# Edits to a minibinder against a DUF3892 protein

The target is a DUF3892 domain-containing protein from Clostridiaceae, and the sequence used may be a single domain of it. Its site combines a helix, a strand and nearby loops, with hydrophobic side chains flanked by charged ones.

Target sequence: MKITKVRKNADGDITNVITDDGTEMAVNKAVALAKLGRIDSVVVRKNRNGNDVIASSSNSSQENDLDNLPTF

Starting binder, a helical design of 89 residues: SVETRLKDLREEVLNAPKLATKVRTSREILAILQENATNKALAKLADTFMDVLMDTHAEARAAGEDPGLIEQVADMIQKVVIVGDKPNS

The two are predicted to dock like this:
């Protein structure tokens, strides 16, 4: 599956995502699926607080970069 | 009750000695959650079941279990996530 939109909090951290099938999920569930290799063009990283988050993989194109996706 | 049945099945997954048994029992749980997708009262049980499956997947990979069964666990995790977060139709 592919992430098409992101929701961010006031600190700029991704809190929710929408996938290409229209499913909205909290980022912790997106992290679980990313650990399983089920989300295209992302990796799991630790943020500044030590929490697992999703980040764009080094192989992602600019159009698939999480920072370039529309917000909702 | 559906909630009691789900709790009993979850315990059966945790206590099962073999991955094949965990997978079979987990499919029954998934079927119940899918049949009850509109019942928001089951959301916490679905999240707990997702956590059990994530642990099962990690342990099975570390133990070098059958890749086909490991993939079935991953498929079930994805389906549980979609059931719990899908909007009502």
């Amino acid at each position: 599956m592919k992430i098409t939109k992101v929701r961010k909090n006031a600190d700029g951290d991704i809190t929710n995502v929408i996938t290409d099938d229209g499913t909205e999920m909290a980022v912790n569930k997106a992290v679980a699926l990313a650990k399983l290799g089920r989300i295209d063009s992302v990796v799991v990283r630790k943020n500044r607080n030590g929490n697992d988050v999703i980040a764009s993989s080094s192989n992602s194109s600019q159009e698939n970069d999480l920072d370039n996706l529309p917000t909702f | 009750s559906v909630e009691t049945r789900l709790k009993d099945l979850r315990e059966e997954v945790l206590n099962a000695p073999k991955l094949a048994t965990k997978v079979r029992t987990s499919r029954e749980i998934l079927a119940i959650l899918q049949e009850n997708a509109t019942n928001k009262a089951l959301a916490k049980l679905a999240d707990t079941f997702m956590d059990v499956l994530m642990d099962t997947h990690a342990e099975a990979r570390a133990a070098g279990e059958d890749p086909g069964l490991i993939e079935q666990v991953a498929d079930m995790i994805q389906k549980v996530v979609i059931v719990g977060d899908k909007p009502n139709s």

The binder initially lays its third and fourth helices over the target's Met25, Ala32, Leu33 and Leu36, and forms salt bridges with target Lys29 and Arg38. All structures and binding changes here come from computation, and none has been checked by experiment. Each mutant is built on the current lead, the best design so far, and compared with it. Edited residues always belong to the binder.

## 1. Position 50

Met50, in the third helix, rests against target Lys29. What does phenylalanine in place of Met50 do?

Predicted affinity increases, and the mutant becomes the current lead. Phe50 touches both Lys29 and Ala32 of the target, so its broad ring probably covers the target helix better. Elsewhere, binder Gln78 gains packing against target Arg38, while binder Met54 and Asp85 lose theirs against Leu36 and Lys29, respectively.

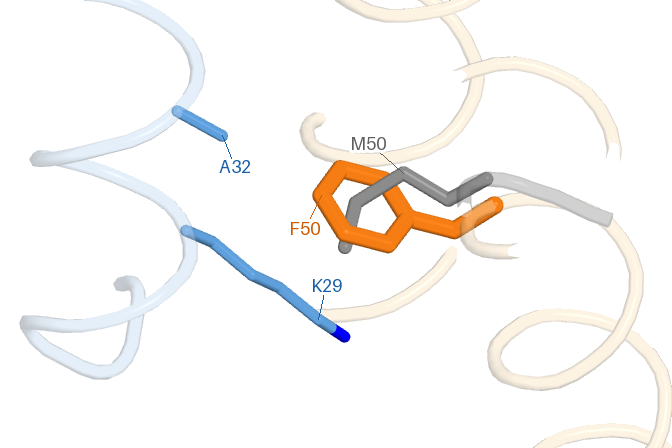
Phenylalanine in place of Met50, with the old side chain gray, the new one orange, and target Lys29 and Ala32 blue. Throughout, dashed lines are the polar contacts of just the one model drawn; the text goes by what most predictions agree on, which may be fewer bonds.

## 2. Positions 19 and 87

Leu19, in the second helix, has no lasting target contact, and Pro87, in the fourth, only grazes target Gly22. What follows from phenylalanine in place of Leu19 and alanine in place of Pro87?

The modelled interface improves greatly, and both edits carry forward. Neither new residue holds a target contact, but binder Asp85 leaves target Met25, settles against Thr23 and hydrogen-bonds to the backbone of Glu24. Removing proline may let the helix end sit better, though the two edits' effects cannot be separated.

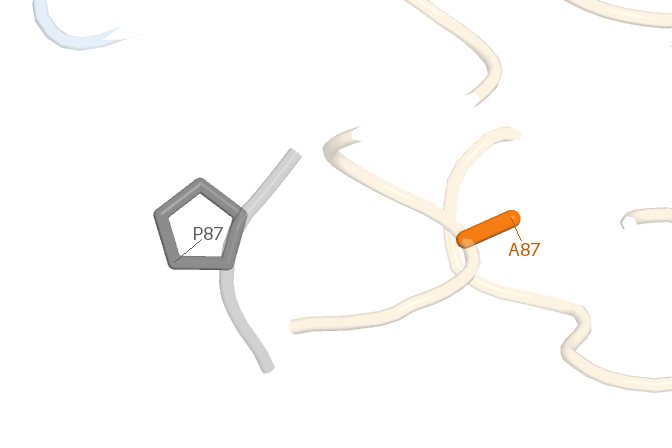
Alanine in place of Pro87, with the old binder laid onto the new pose and no target residue near enough to draw.

## 3. Positions 77 and 81

In the fourth helix, Ile77 touches target Leu36, and Val81 meets target Met25, Lys29 and Leu33. How does a mutant with arginine in place of both Ile77 and Val81 fare?

Predicted affinity decreases sharply, so the current lead stands. No reliable bound arrangement emerges. Long, charged side chains probably suit this largely hydrophobic patch poorly, although either edit could dominate.

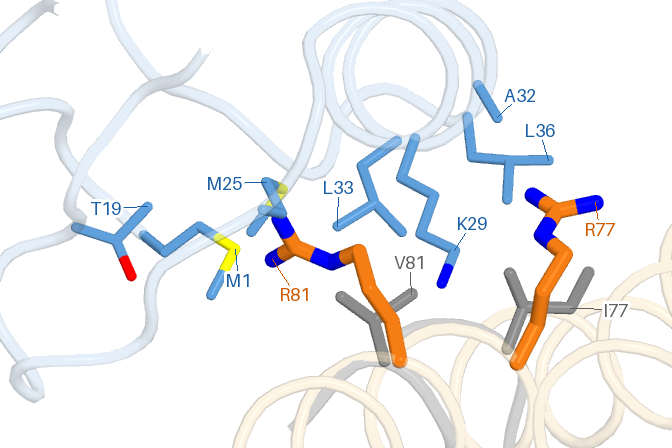
Arginine in place of Ile77 and Val81, laid onto the earlier pose near target Met25, Lys29, Leu33 and Leu36.

## 4. Positions 50 and 78

Phe50 covers target Lys29 and Ala32. Gln78, in the fourth helix, touches target Met1 and Arg38 and hydrogen-bonds to the latter. What happens with glutamate in place of Phe50 and threonine in place of Gln78?

The modelled interface deteriorates badly, and both edits are dropped. Glu50 forms a salt bridge with Lys29, and binder Glu71 gains a backbone hydrogen bond with Arg38, but Thr78 merely brushes the target. The new polar contacts apparently cannot repay the loss of the ring and the glutamine's reach.

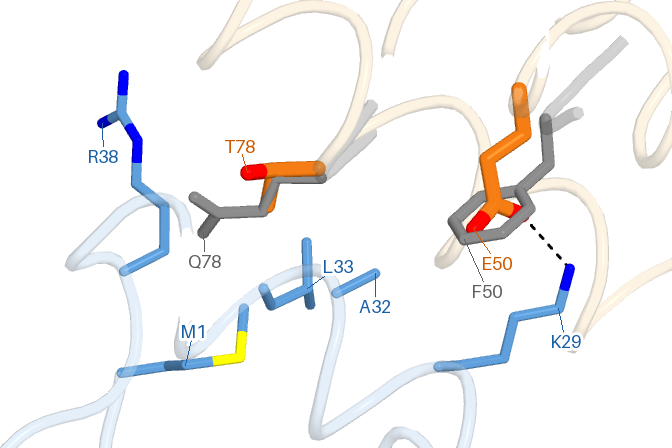
Glutamate in place of Phe50 and threonine in place of Gln78, with target Met1, Lys29, Ala32, Leu33 and Arg38.

## 5. Positions 4 and 74

Thr4, in the first helix, makes no stable target contact, while Ala74, in the fourth, touches target Leu36. What comes of glutamate in place of Thr4 and lysine in place of Ala74?

Predicted affinity is essentially unchanged, and neither edit is kept. Glu4 stays out of the interface and Lys74 still meets Leu36, perhaps using its hydrocarbon stem as alanine uses its methyl group.

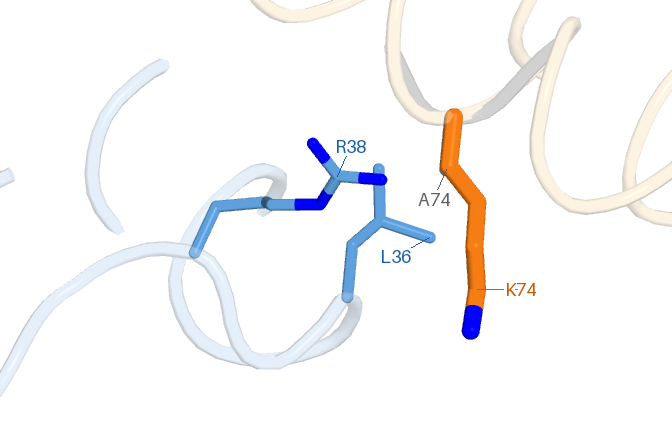
Lysine in place of Ala74, beside target Leu36 and Arg38.

## 6. Positions 54 and 85

Met54, in the third helix, touches target Ala32. Asp85, in the fourth, lies against target Thr23 and Glu24 and bonds to the Glu24 backbone. What is the effect of tyrosine in place of Met54 and lysine in place of Asp85?

A large decrease in predicted affinity rules this mutant out. Tyr54 still touches Ala32. Lys85 stays against the strand but loses the hydrogen bond and brings positive charge near target Lys29. That is a plausible cause, though the bulkier tyrosine may contribute.

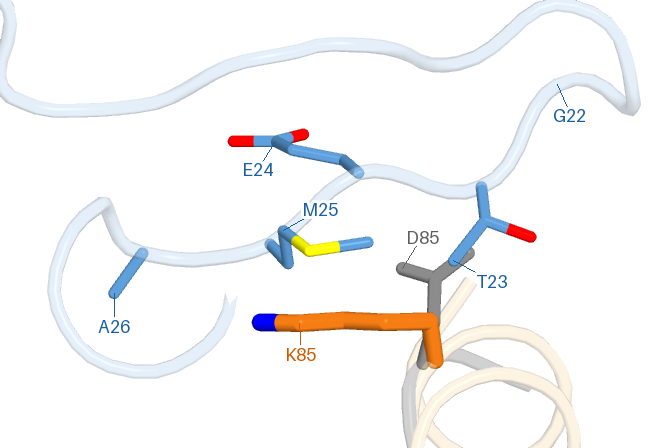
Lysine in place of Asp85, along target residues Gly22 to Ala26.

## 7. Position 78

Gln78 lies against target Met1 and Arg38, hydrogen-bonding to the arginine. What does glycine in place of Gln78 do?

The modelled interface deteriorates severely, and glutamine stays. Gly78 only skims target Leu33. Binder Phe50 loses target Ala32 and binder Asp75 loses its salt bridge with Arg38, although binder Glu71 gains a backbone hydrogen bond with that arginine. The glutamine seems to steady its neighbours' contacts, and glycine may also loosen the helix.

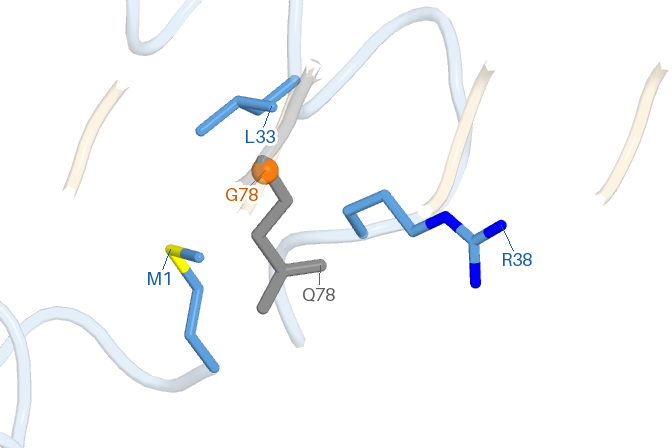
Glycine in place of Gln78, with target Met1, Leu33 and Arg38.

## 8. Positions 50 and 74

Phe50 rests on target Lys29 and Ala32, and Ala74 on target Leu36. How does the binder respond to leucine in place of Phe50 and phenylalanine in place of Ala74?

Predicted affinity decreases steeply, and the edits are discarded. The mutant cannot be placed on the target with confidence, so contacts offer no explanation. Leucine may cover too little at position 50, or a ring may crowd position 74.

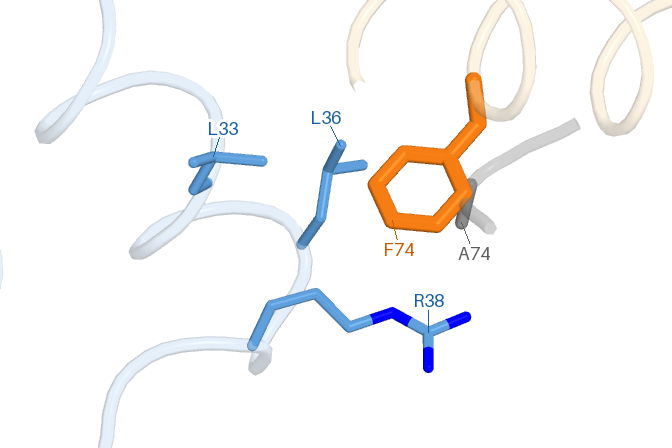
Phenylalanine in place of Ala74, with target Leu33, Leu36 and Arg38.

## 9. Position 61

Arg61, in the third helix, has no persistent target contact. What does glutamate in place of Arg61 do?

The modelled interface holds about level, and the current lead remains. Glu61 also finds no steady partner, suggesting that charge matters little here.

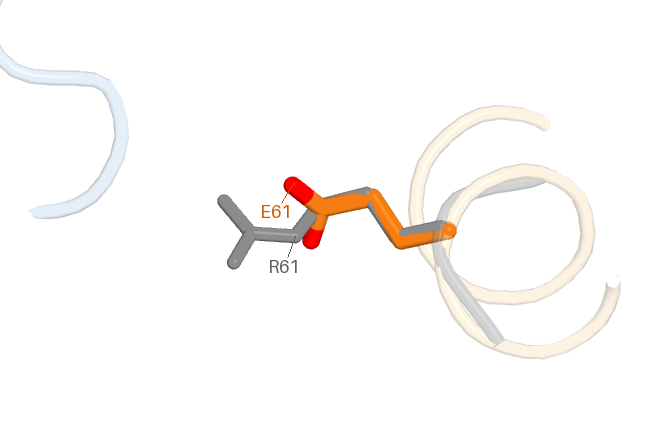
Glutamate in place of Arg61, with no target residue close enough to show.

## 10. Positions 74 and 87

Ala74 touches target Leu36, while Ala87 has no lasting target contact. What results from isoleucine in place of Ala74 and leucine in place of Ala87?

Predicted affinity increases, making this mutant the current lead. Ile74 reaches target Arg38 as well as Leu36, and Leu87 remains unengaged. Fuller packing at position 74 is the likelier reason, but neither edit is tested alone.

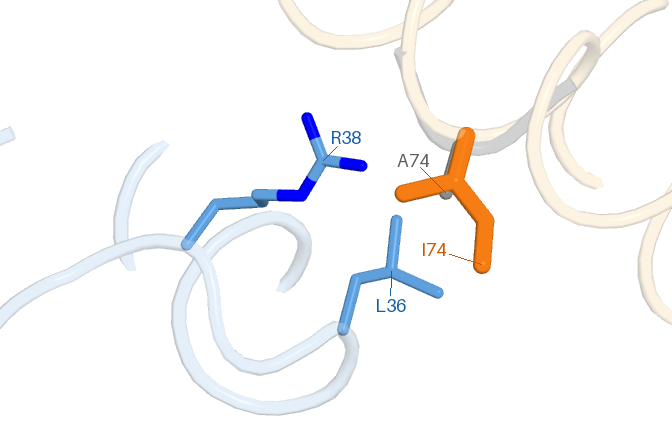
Isoleucine in place of Ala74, beside target Leu36 and Arg38.

## 11. Position 77

Ile77 sits against target Leu36. What happens with valine in place of Ile77?

The modelled interface deteriorates markedly, so isoleucine is retained. No trustworthy pose is available to show why. Valine is also hydrophobic and branched but has one carbon fewer, which suggests that isoleucine's extra reach toward Leu36 matters.

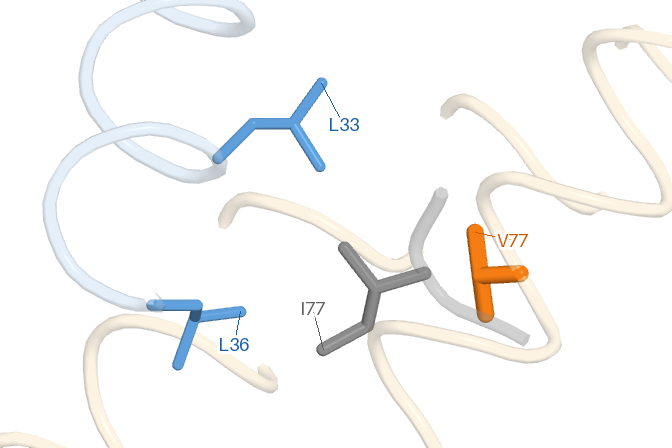
Valine in place of Ile77, with target Leu33 and Leu36.

## 12. Positions 47 and 78

Asp47, in the third helix, forms a salt bridge with target Lys29, and Gln78 engages target Met1 and Arg38. What follows from tryptophan in place of Asp47 and phenylalanine in place of Gln78?

Predicted affinity decreases greatly, and neither edit survives. The binder's placement becomes uncertain. These rings cannot reproduce the salt bridge or the hydrogen bond to Arg38, so lost polar pairing, added bulk or both may be responsible.

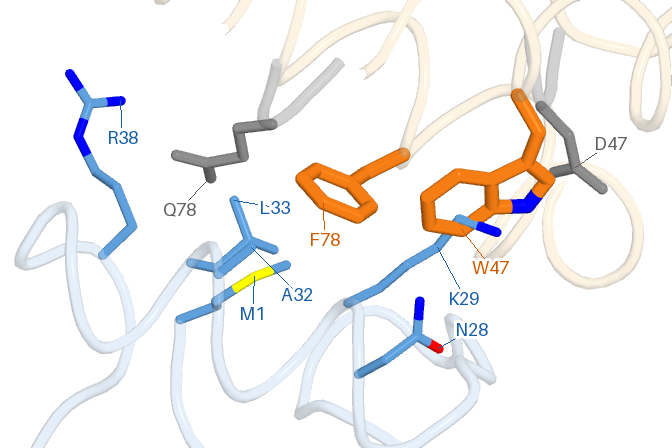
Tryptophan in place of Asp47 and phenylalanine in place of Gln78, laid onto the earlier pose near target Met1, Lys29 and Arg38.

## 13. Position 71

Glu71, in the fourth helix, forms a salt bridge with target Arg38. How does serine in place of Glu71 fare?

There is little change in predicted affinity, and the current lead keeps glutamate. Ser71 hardly reaches Arg38. The bridge appears dispensable, perhaps because binder Asp75 and Gln78 also engage that arginine.

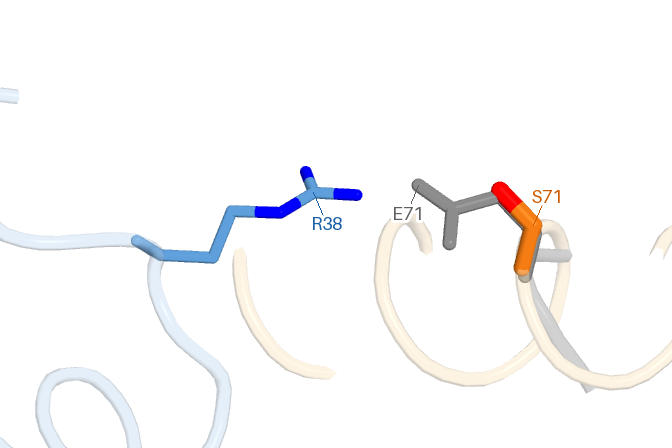
Serine in place of Glu71, with target Arg38.

## 14. Positions 54 and 85

Met54 touches target Ala32. Asp85 meets target Thr23 and Glu24, bonding to the Glu24 backbone despite their like charges. What does valine in place of both Met54 and Asp85 do?

The modelled interface deteriorates heavily, and the mutant is set aside. Val54 has no steady contact, and Val85 keeps only Thr23. Binder Gln78 and Ile82 also lose packing against target Arg38 and Met1, respectively. Shorter reach at position 54 and the missing hydrogen bond at 85 may both contribute.

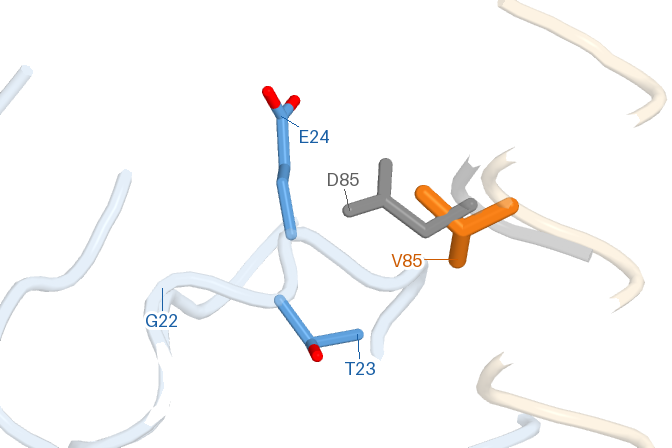
Valine in place of Asp85, with target Gly22, Thr23 and Glu24.

## 15. Positions 74 and 82

Ile74 meets target Leu36 and Arg38, and Ile82, further along the same helix, touches target Met1. What comes of valine in place of both Ile74 and Ile82?

Predicted affinity stays about the same, and the edits are not adopted. Val74 keeps both partners, while Val82 trades Met1 for glancing contact with target Asp21 and Thr23. Valine seems large enough at position 74, and the Met1 contact from position 82 looks secondary.

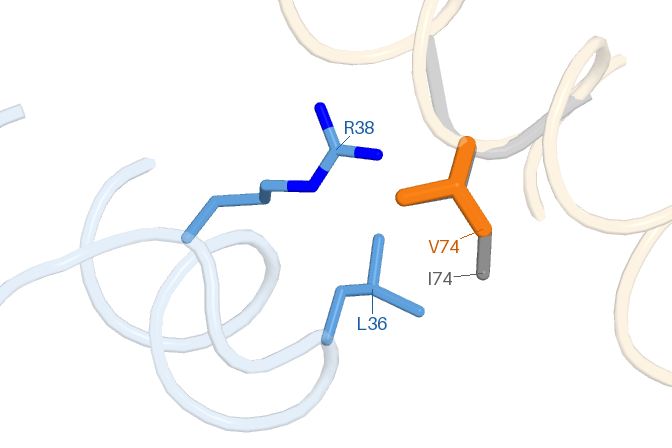
Valine in place of Ile74, beside target Leu36 and Arg38.

## 16. Positions 75 and 78

Asp75, in the fourth helix, forms a salt bridge with target Arg38, and Gln78 engages that arginine and target Met1. What is the effect of glutamate in place of Asp75 and glycine in place of Gln78?

Predicted affinity decreases, and the current lead stands. Glu75 only grazes Arg38, Gly78 scarcely meets target Leu33, and binder Ile82 loses Met1. Given mutant 7, glycine probably explains much of the loss, leaving the effect of Glu75 unclear.

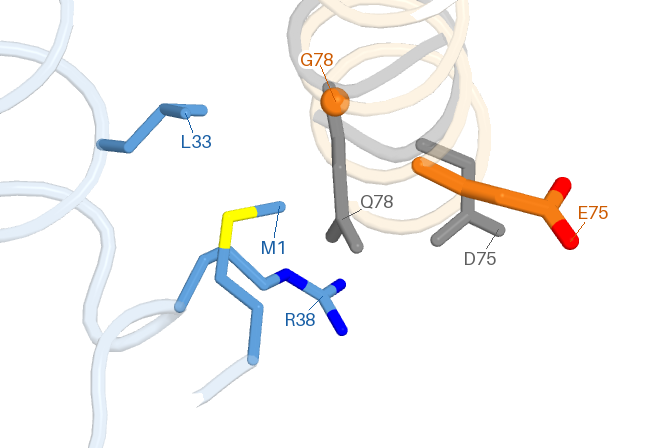
Glutamate in place of Asp75 and glycine in place of Gln78, with target Met1, Leu33 and Arg38.

## What this target wants

The best design is mutant 10, whose predicted affinity is far above that of the starting binder. It carries phenylalanine in place of Leu19 and Met50, isoleucine in place of Ala74, and leucine in place of Pro87.

Final sequence: SVETRLKDLREEVLNAPKFATKVRTSREILAILQENATNKALAKLADTFFDVLMDTHAEARAAGEDPGLIEQVIDMIQKVVIVGDKLNS

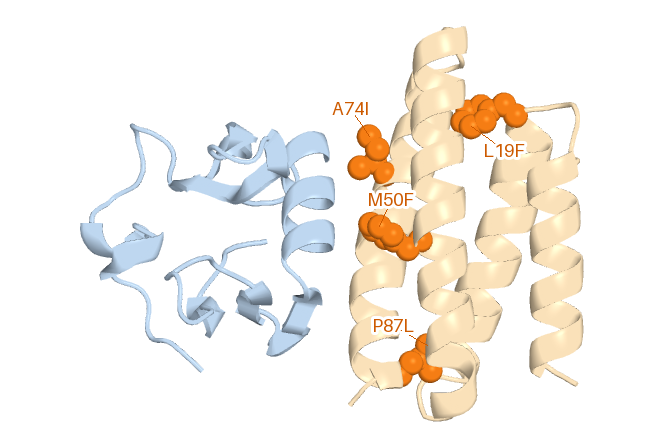
The final complex, with the target pale blue, the binder pale orange, and side chains that differ from the start as orange spheres.

The predictions favor a closely fitted hydrophobic centre. That means phenylalanine at binder position 50 over target Lys29 and Ala32, isoleucine at 77 against Leu36, and isoleucine or valine at 74 against Leu36 and Arg38. Binder Met54, His57 and Val81 complete this surface, though none is tested alone.

Around that centre, the predictions favor glutamine at binder position 78 for target Met1 and Arg38, and aspartate at 85 for the Glu24 backbone. Binder Asp47 and Asp75 pair with target Lys29 and Arg38. Of these polar residues, only Gln78 has support from a single edit, while positions 4, 61 and 71 tolerate the substitutions tried.

The clearest things to avoid are shortening Ile77 and removing the Gln78 side chain. Paired edits also caution against charges at 50, 77 and 81, aromatic rings at 47, 74 and 78, replacing Met54 and Asp85 together, and possibly proline at 87.